Reshaping a minibinder against a DUF3558 protein

The target is a bacterial DUF3558 domain-containing protein.

Target sequence: MRNRTLTAAATAAGLALALSACTSGDPDPAPTADDTAVTSDDGLEGTAGNQGWMCNYVSPTAIELANGSAPGTTRMLVTEDTEDSWVCEVLVGGKGEQEPVIELSIRLGEQAREQARDRAEAADGVEPGPDHLGVSFVSPGLVTGLTMCKDPQSTDVADKIPYALVAESLGQTDEETTKKLQTALTETAKGLDQSVGCSPKLALKEDAAAQTDGR

Starting binder: QESLEELLERILRVYREYNRYFYDDDDDDEEERERLRDEHYALIRRFARRTGLSRLELHFFFQDAFNNQ

Predicted structure:
């Protein structure tokens, strides 16, 4: 009985709860139980992070910079959790006054890639981001990475799926905050590579080819 | 037949070997790195097929498992 089981059980319990909710085809009239899982004993929405880290990849320093000051109480709230999307918000503030300050998202598929690219290119002050995020963009308070990852559900090891990674500050958009968003996406991309296998280089290559042909 | 628990332990063992190559630039064994990388993803693909986990569920499951070593 090691602390490893407690930490793995917490994340596995979250996965198991999500899987149980997905596999329950019986429409139970107690959907409020799922809604009350968002509310803790102190009346705050969301759940605690891991030693101040929120949404797996958002550091306590990123949260303080995005908030513009020490945030006090912080929570994370997963607002989308589907086969093709995971969206997590960092909330700051007390009961009745919680505000999202950072949003981190992972979305899959061609439509998600197109939408994330369009949004990134439309942002004021957008510049190319680092190659290790694939086709990537940085603007004040918004970092986007478009990469290609293996499909573990495919029998063809060459099959890849587009992933759109987005980190956004809903508070401060200064250079230090933006850099911490880029760090959060870098950790996200690293985690995806560890679990699924990603090729930002392939994403860059395919994008270059598509722009030549699609002109 | 290998149990899911045995498969997971094998994935974690291969991950520990593979993870050294993320941070150790002194390792000249490119061939061993690629072998471990290929083995790692092959085992994860097998786990995904046996469990039916979605791509994102698989990702977060392994992120938790890797962080608890």

Every structure and effect on binding here is a computed best guess, not a measurement.

What does R37F+Y41F+F60Q+Q63M do to the starting binder? R37 forms a salt bridge with target D193, and Y41 hydrogen-bonds to the same aspartate. F60 rests on target N56 and W86, while Q63 bonds to target G191 and Q194.

Prediction: The mutant ranks far lower, with no reliable pose. Giving up both links to D193 and an aromatic contact together may be too much.

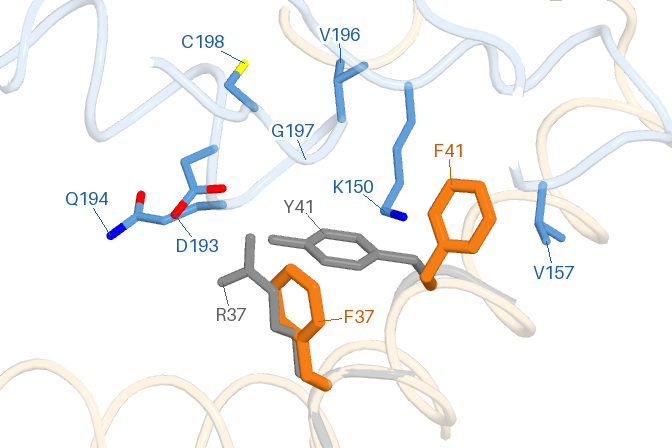
Y41F and R37F overlaid on the earlier pose near target K150 and D193, with old side chains gray, new ones orange and target residues blue. The close-ups each come from a single predicted structure, whose polar contacts are dashed; the description keeps to bonds found in a majority of the models.

How about L58F+F60W+D64N+Q69R? L58 lies against target P152 and F60 against target N56 and W86. D64 and Q69 make little or no contact.

Prediction: Predicted binding is weaker. The bigger rings reach further, F58 to target S195 and V196 and W60 to target Y57, but the binder shifts and R37 loses its salt bridge. The added bulk may push it out of register.

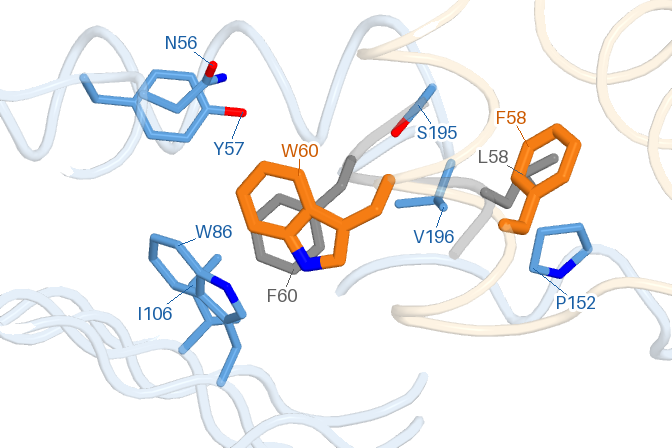
F60W and L58F with target Y57, W86, P152 and V196.

What happens with L53T+S54V+Q69E? In the loop before the binder's third helix, L53 touches target L19 and bonds through its backbone to target Q153, while S54 sits against target E83. Q69 has no steady partner.

Prediction: This one ranks much lower, and its placement is uncertain. Two adjacent beta-branched residues might distort the loop.

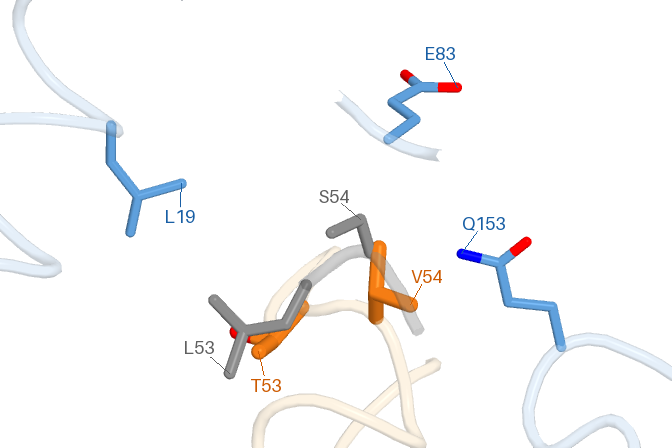
L53T and S54V overlaid on the earlier pose near target L19, E83 and Q153.

How does R37K+R55T+L56D fare? R37 pairs with target D193, and R55 pairs with target D151 while leaning on target L108. L56 nestles against target D84, S85, I106 and L108.

Prediction: Predicted binding is far weaker, and the binder docks differently. K37 still reaches D193, but T55 has no steady contact and D56 leaves the leucine's patch. A carboxylate probably suits that greasy surface poorly, especially beside target D84.

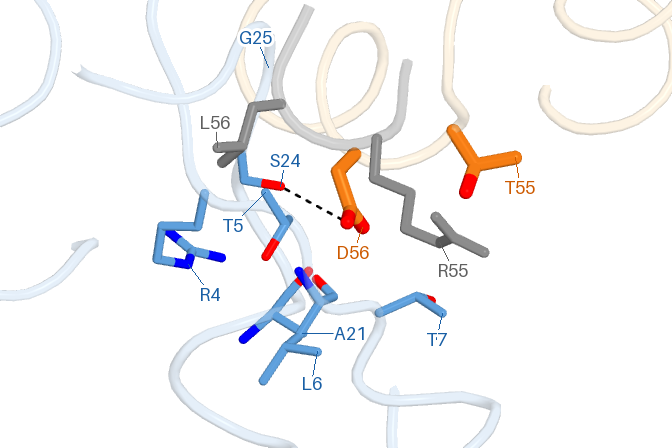
L56D and R55T with target R4, L6, A21 and S24.

What about F22L+L58K+Q63H+D64P? L58 touches target P152, and Q63 hydrogen-bonds to target G191 and Q194. F22 and D64 contribute little direct contact.

Prediction: The mutant falls far down the ranking and finds no dependable pose. Proline is a suspect, since it lacks the backbone NH needed this far into a helix.

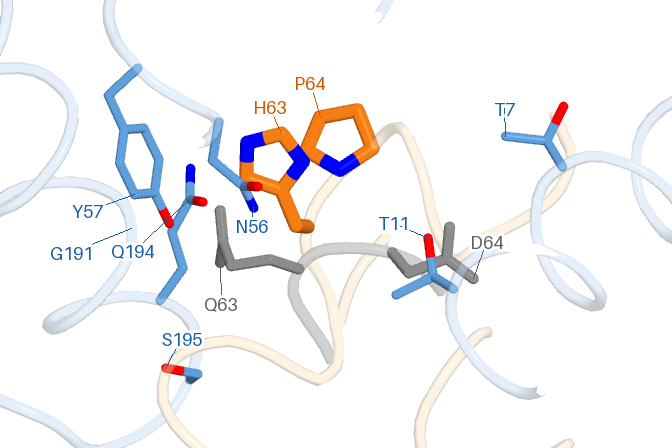
Q63H and D64P overlaid on the earlier pose near target Y57, G191 and Q194.

Where does R55T+E57I+F62Q+N68S land? R55 bonds to target D151 and Q153, and N68 rests on target R4 and T7. F62 grazes target S195, and E57 has no steady contact.

Prediction: It ranks far lower, without a trustworthy pose. Both mutants carrying R55T have fared badly, though neither tests it alone.

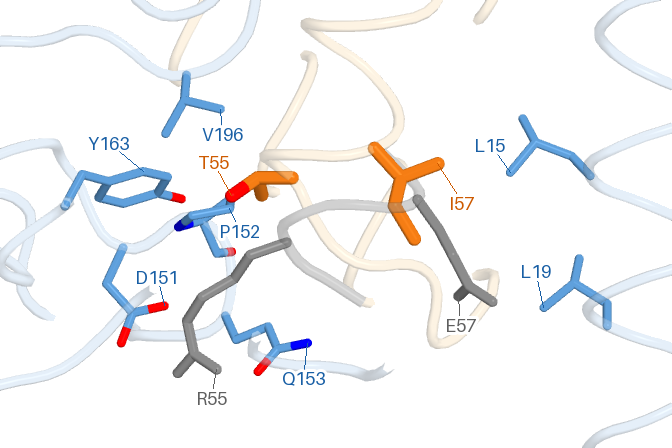
R55T and E57I overlaid on the earlier pose near target D151, P152 and Q153.

What follows from R45H+H59R+F60I? R45 lies along target P152 and V157. H59 hydrogen-bonds to target Y57 and S195 while fitting against target G191 and L192, and F60 covers target N56 and W86.

Prediction: Much weaker binding is predicted, in a different pose. H45 and R59 have no steady partners, and I60 ends up at target N50. A long, charged arginine probably cannot reproduce the compact histidine's paired bonds.

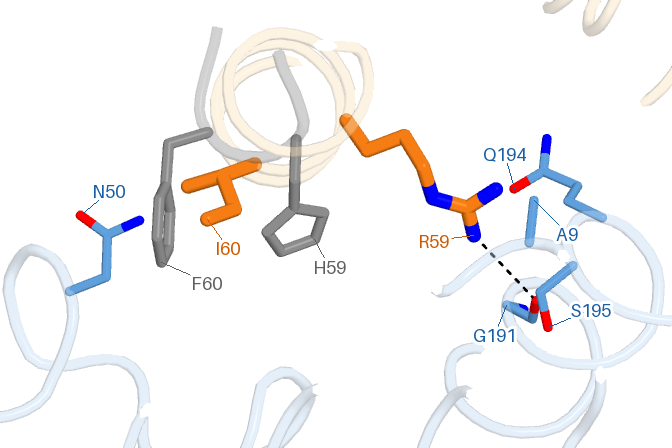
H59R and F60I with target N50, G191 and S195.

What does Y41F+S54T+R55P+Q63M do? Y41 rests on target K150, V196 and G197 and bonds to target D193. S54 touches target E83, R55 pairs with target D151, and Q63 bonds to target G191 and Q194.

Prediction: Predicted binding is stronger, and all four substitutions carry forward into the best design so far. F41 keeps the ring's packing and adds target Q194, T54 stays on E83, P55 sits against target L108 and P152, and M63 lies on G191. The pose shifts, and binder R37, R45 and A48 gain hydrogen bonds.

Proline is comfortable at the start of a helix and may steady this one, making the salt bridge dispensable. Y41F and Q63M were also in the first mutant, so its trouble more likely involved R37F or F60Q.

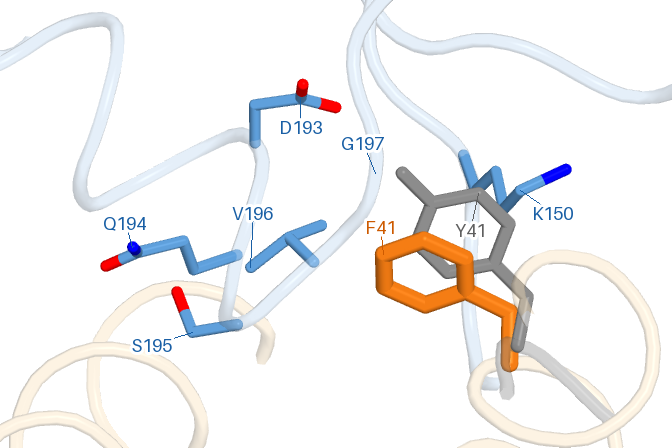
Y41F with target K150, D193, Q194, V196 and G197.

How does R45N+A48V+L56M+E57D compare with this new design? R45 bonds to the backbone of target S154 and T155, and A48 contacts target P152 and Q153. L56 fills its patch by target I106 and L108, while E57 brushes target L6.

Prediction: The mutant ranks far lower. N45 only skims P152, M56 touches target W86 but loses L108, and binder R49 loses its bond to Q153. Asparagine seems too short to reach this target loop, and the bulkier V48 may hold the helix away from it.

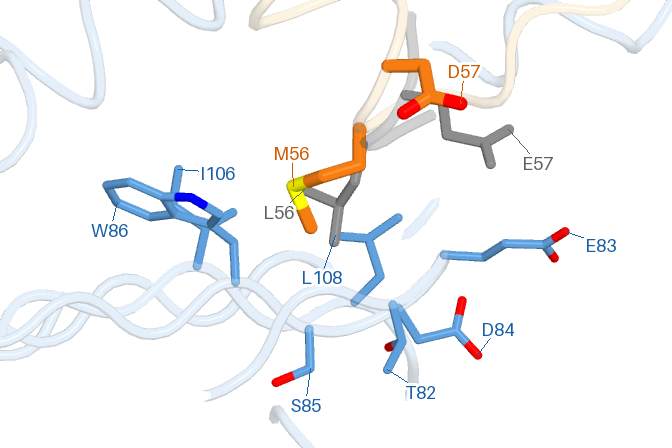
L56M and E57D with target S85, W86, I106 and L108.

What about Y15N+F41Y+L53M+M63Q? Y15 now just grazes target Q194, and L53 bonds through its backbone to target Q153. F41 lies on target K150, Q194, V196 and G197, and M63 on target G191.

Prediction: Predicted binding weakens. Yet Y41 regains its bonds to target D193, Q63 bonds to target Y57, G191 and Q194, N15 bonds to Q194, and M53 keeps the backbone link. The contacts alone do not explain this, though the new bonds may not repay the cost of stripping water from polar groups.

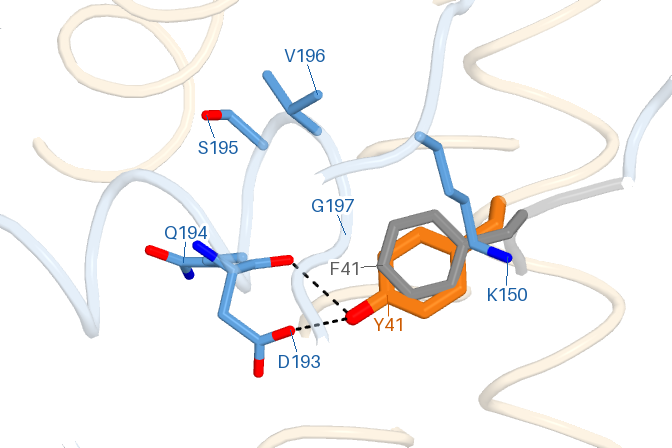
F41Y with target K150, D193, V196 and G197.

How does I44V+F60L+M63Y turn out? I44 lightly touches target Q194 and S195, F60 rests on target W86, and M63 covers target G191.

Prediction: It ranks lower. V44 makes only faint contact, L60 stays on W86, and Y63 swings from G191 toward target N56 and Y57. Leucine may match the tryptophan's flat face less well, and tyrosine may be too bulky to lie over the glycine.

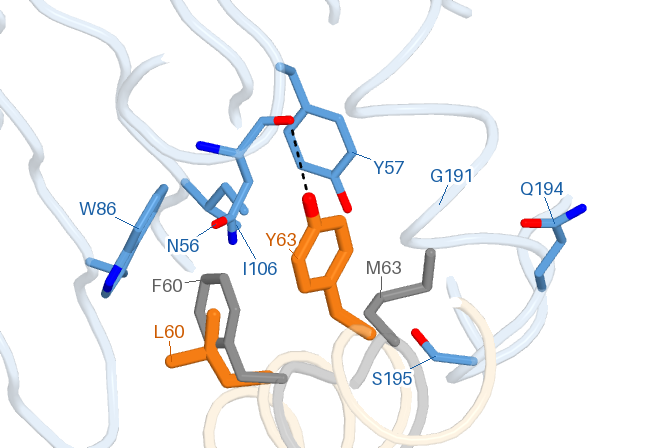
F60L and M63Y with target N56, Y57, W86 and G191.

What happens with L8I+R37E+L56S? L8 has no steady target contact. R37 pairs with target D193 and bonds to the backbone of target C198, and L56 sits against target I106 and L108.

Prediction: The mutant ranks far lower, with no reliable docking. Glutamate would bring a negative charge to D193, and serine would leave the hydrophobic patch uncovered. Either could be responsible.

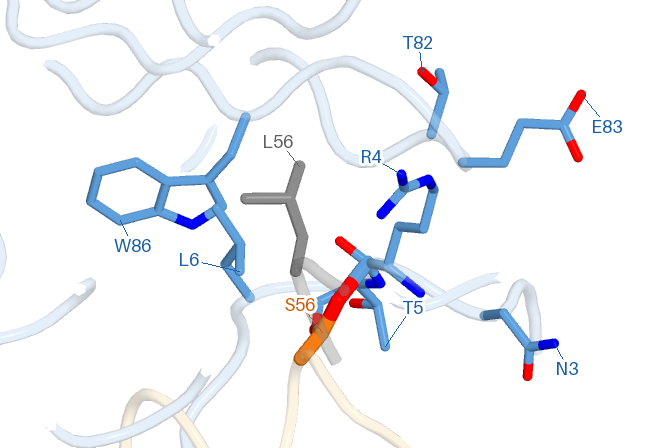
L56S with target T82, E83 and W86.

What comes of N19A+Y23G+L58Q? N19 and Y23 both brush target Q194, with Y23 also near target K190. L58 rests on target P152.

Prediction: This mutant ranks higher and becomes the best design so far, keeping all three substitutions. A19 and G23 have no steady contacts, while Q58 bonds to the backbone of target S195. The pose shifts, binder R45 and R49 gain bonds to the P152 backbone, and F62 settles onto S195. The new glutamine bond may help, as may trimming two marginal side chains.

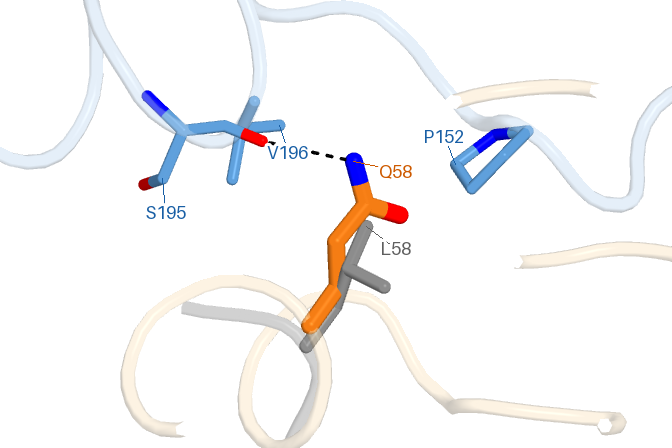
L58Q with target P152, S195 and V196.

How does R37Y+H59V+D64V+N68T fare against that design? R37 holds target D193 and C198, and H59 bonds to target Y57 and S195. D64 and N68 have no steady partners.

Prediction: Its rank drops sharply, and no convincing pose emerges. Tyrosine cannot form the salt bridge and valine cannot make the histidine's bonds, so two likely anchors go at once.

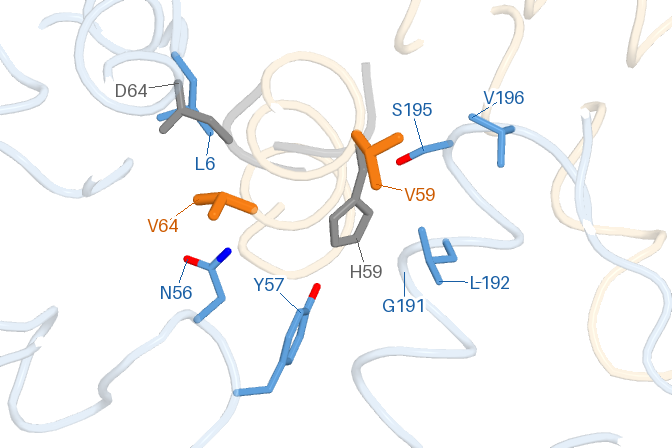
H59V and D64V with target Y57, G191, L192 and S195.

What about Y15N+F41L+H59R? Y15 skims target Q194, F41 spreads over target K150, Q194, V196 and G197, and H59 links target Y57 and S195.

Prediction: The mutant ranks much lower, its position unresolved. Every mutant replacing H59 has fared badly, which suggests a specific fit, though losing the flat ring at 41 may also matter.

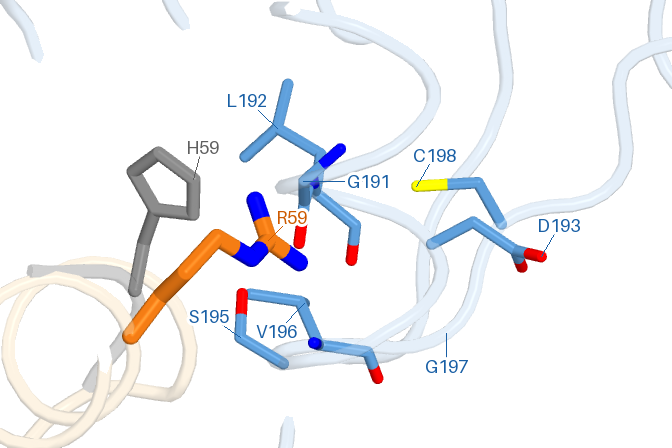
H59R overlaid on the earlier pose near target G191, L192 and S195.

What does H40L+R49K+M63Q do? H40 bonds to the backbone of target Q194, and R49 to that of target P152, Q153 and S154. M63 lies on target G191 and S195.

Prediction: Predicted binding is weaker. L40 and K49 keep only glancing contacts, while Q63 again bonds to target Y57, G191 and Q194. Leucine has no side-chain donor, and lysine probably cannot span the backbone carbonyls as arginine's broad tip does.

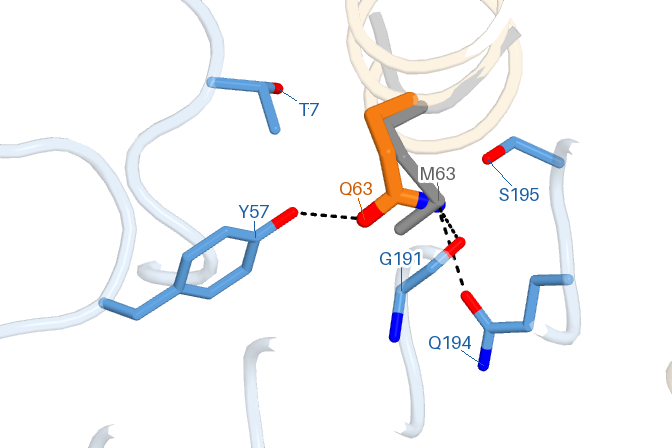
M63Q with target Y57, G191, Q194 and S195.

How about L4M+Y15F+F22M+E57L? F22 now rests on target Q194, which Y15 also brushes. L4 and E57 make no steady contact.

Prediction: It ranks far lower, and the pose is in doubt. So little direct contact changes that the cause is unclear, though the binder's own fold might be affected.

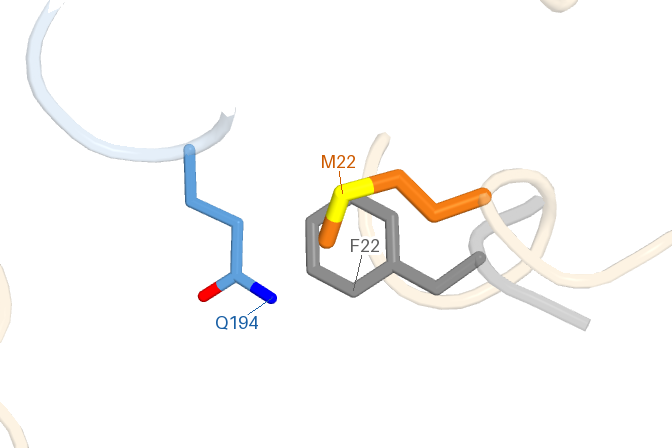
F22M overlaid on the earlier pose beside target Q194.

Where does R49T+R50Y+F66Y land? R49 bonds to the target backbone from P152 to S154, R50 has no steady partner, and F66 lies on target Q194 and S195.

Prediction: Far weaker binding is predicted. Y66 keeps its packing and adds a bond to the Q194 backbone, but T49 and Y50 make no steady contact. Binder R45 also loses its bond to P152, and F62 leaves S195. As with R49K, losing the arginine's hold on the loop is a plausible cause.

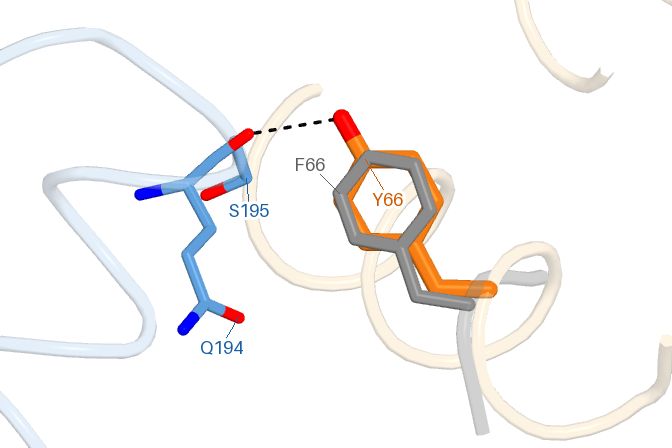
F66Y with target Q194 and S195.

The best design overall is the starting binder with N19A+Y23G+Y41F+S54T+R55P+L58Q+Q63M. It ranks far higher than the start, and its interface is predicted with confidence.

Final binder: QESLEELLERILRVYREYARYFGDDDDDDEEERERLRDEHFALIRRFARRTGLTPLEQHFFFMDAFNNQ

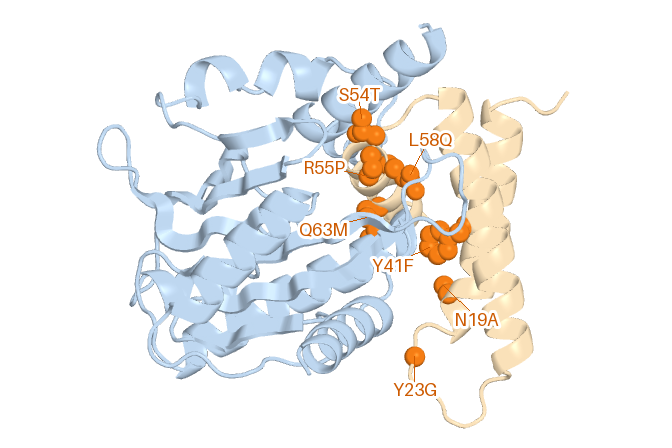
The final complex, with the target pale blue, the binder pale orange and side chains that differ from the start as orange spheres.

Since substitutions always came in groups, the preferences at single positions are inferences. Along the target's G191 to C198 stretch, the predictions favor a binder with arginine at 37 for the D193 salt bridge, histidine at 59 between target Y57 and S195, and backbone-binding side chains at 40 and 58, here histidine and glutamine. Around these they favor nonpolar cover from F22, F41, M63, F62 and F66.

The target's P152 to S154 loop appears to want long hydrogen-bond donors, supplied by binder R45 and R49, with a small A48 alongside. The patch around target W86, I106 and L108 favors proline at binder 55, leucine at 56 and phenylalanine at 60.

The predictions argue against an acidic or aromatic residue at 37, a polar one at 56, shorter side chains at 45 and 49, replacing H59, and proline deep in the third helix. They also give no reason to chase hydrogen bonds for their own sake, since mutants that restored them at 41 or 63 ranked lower.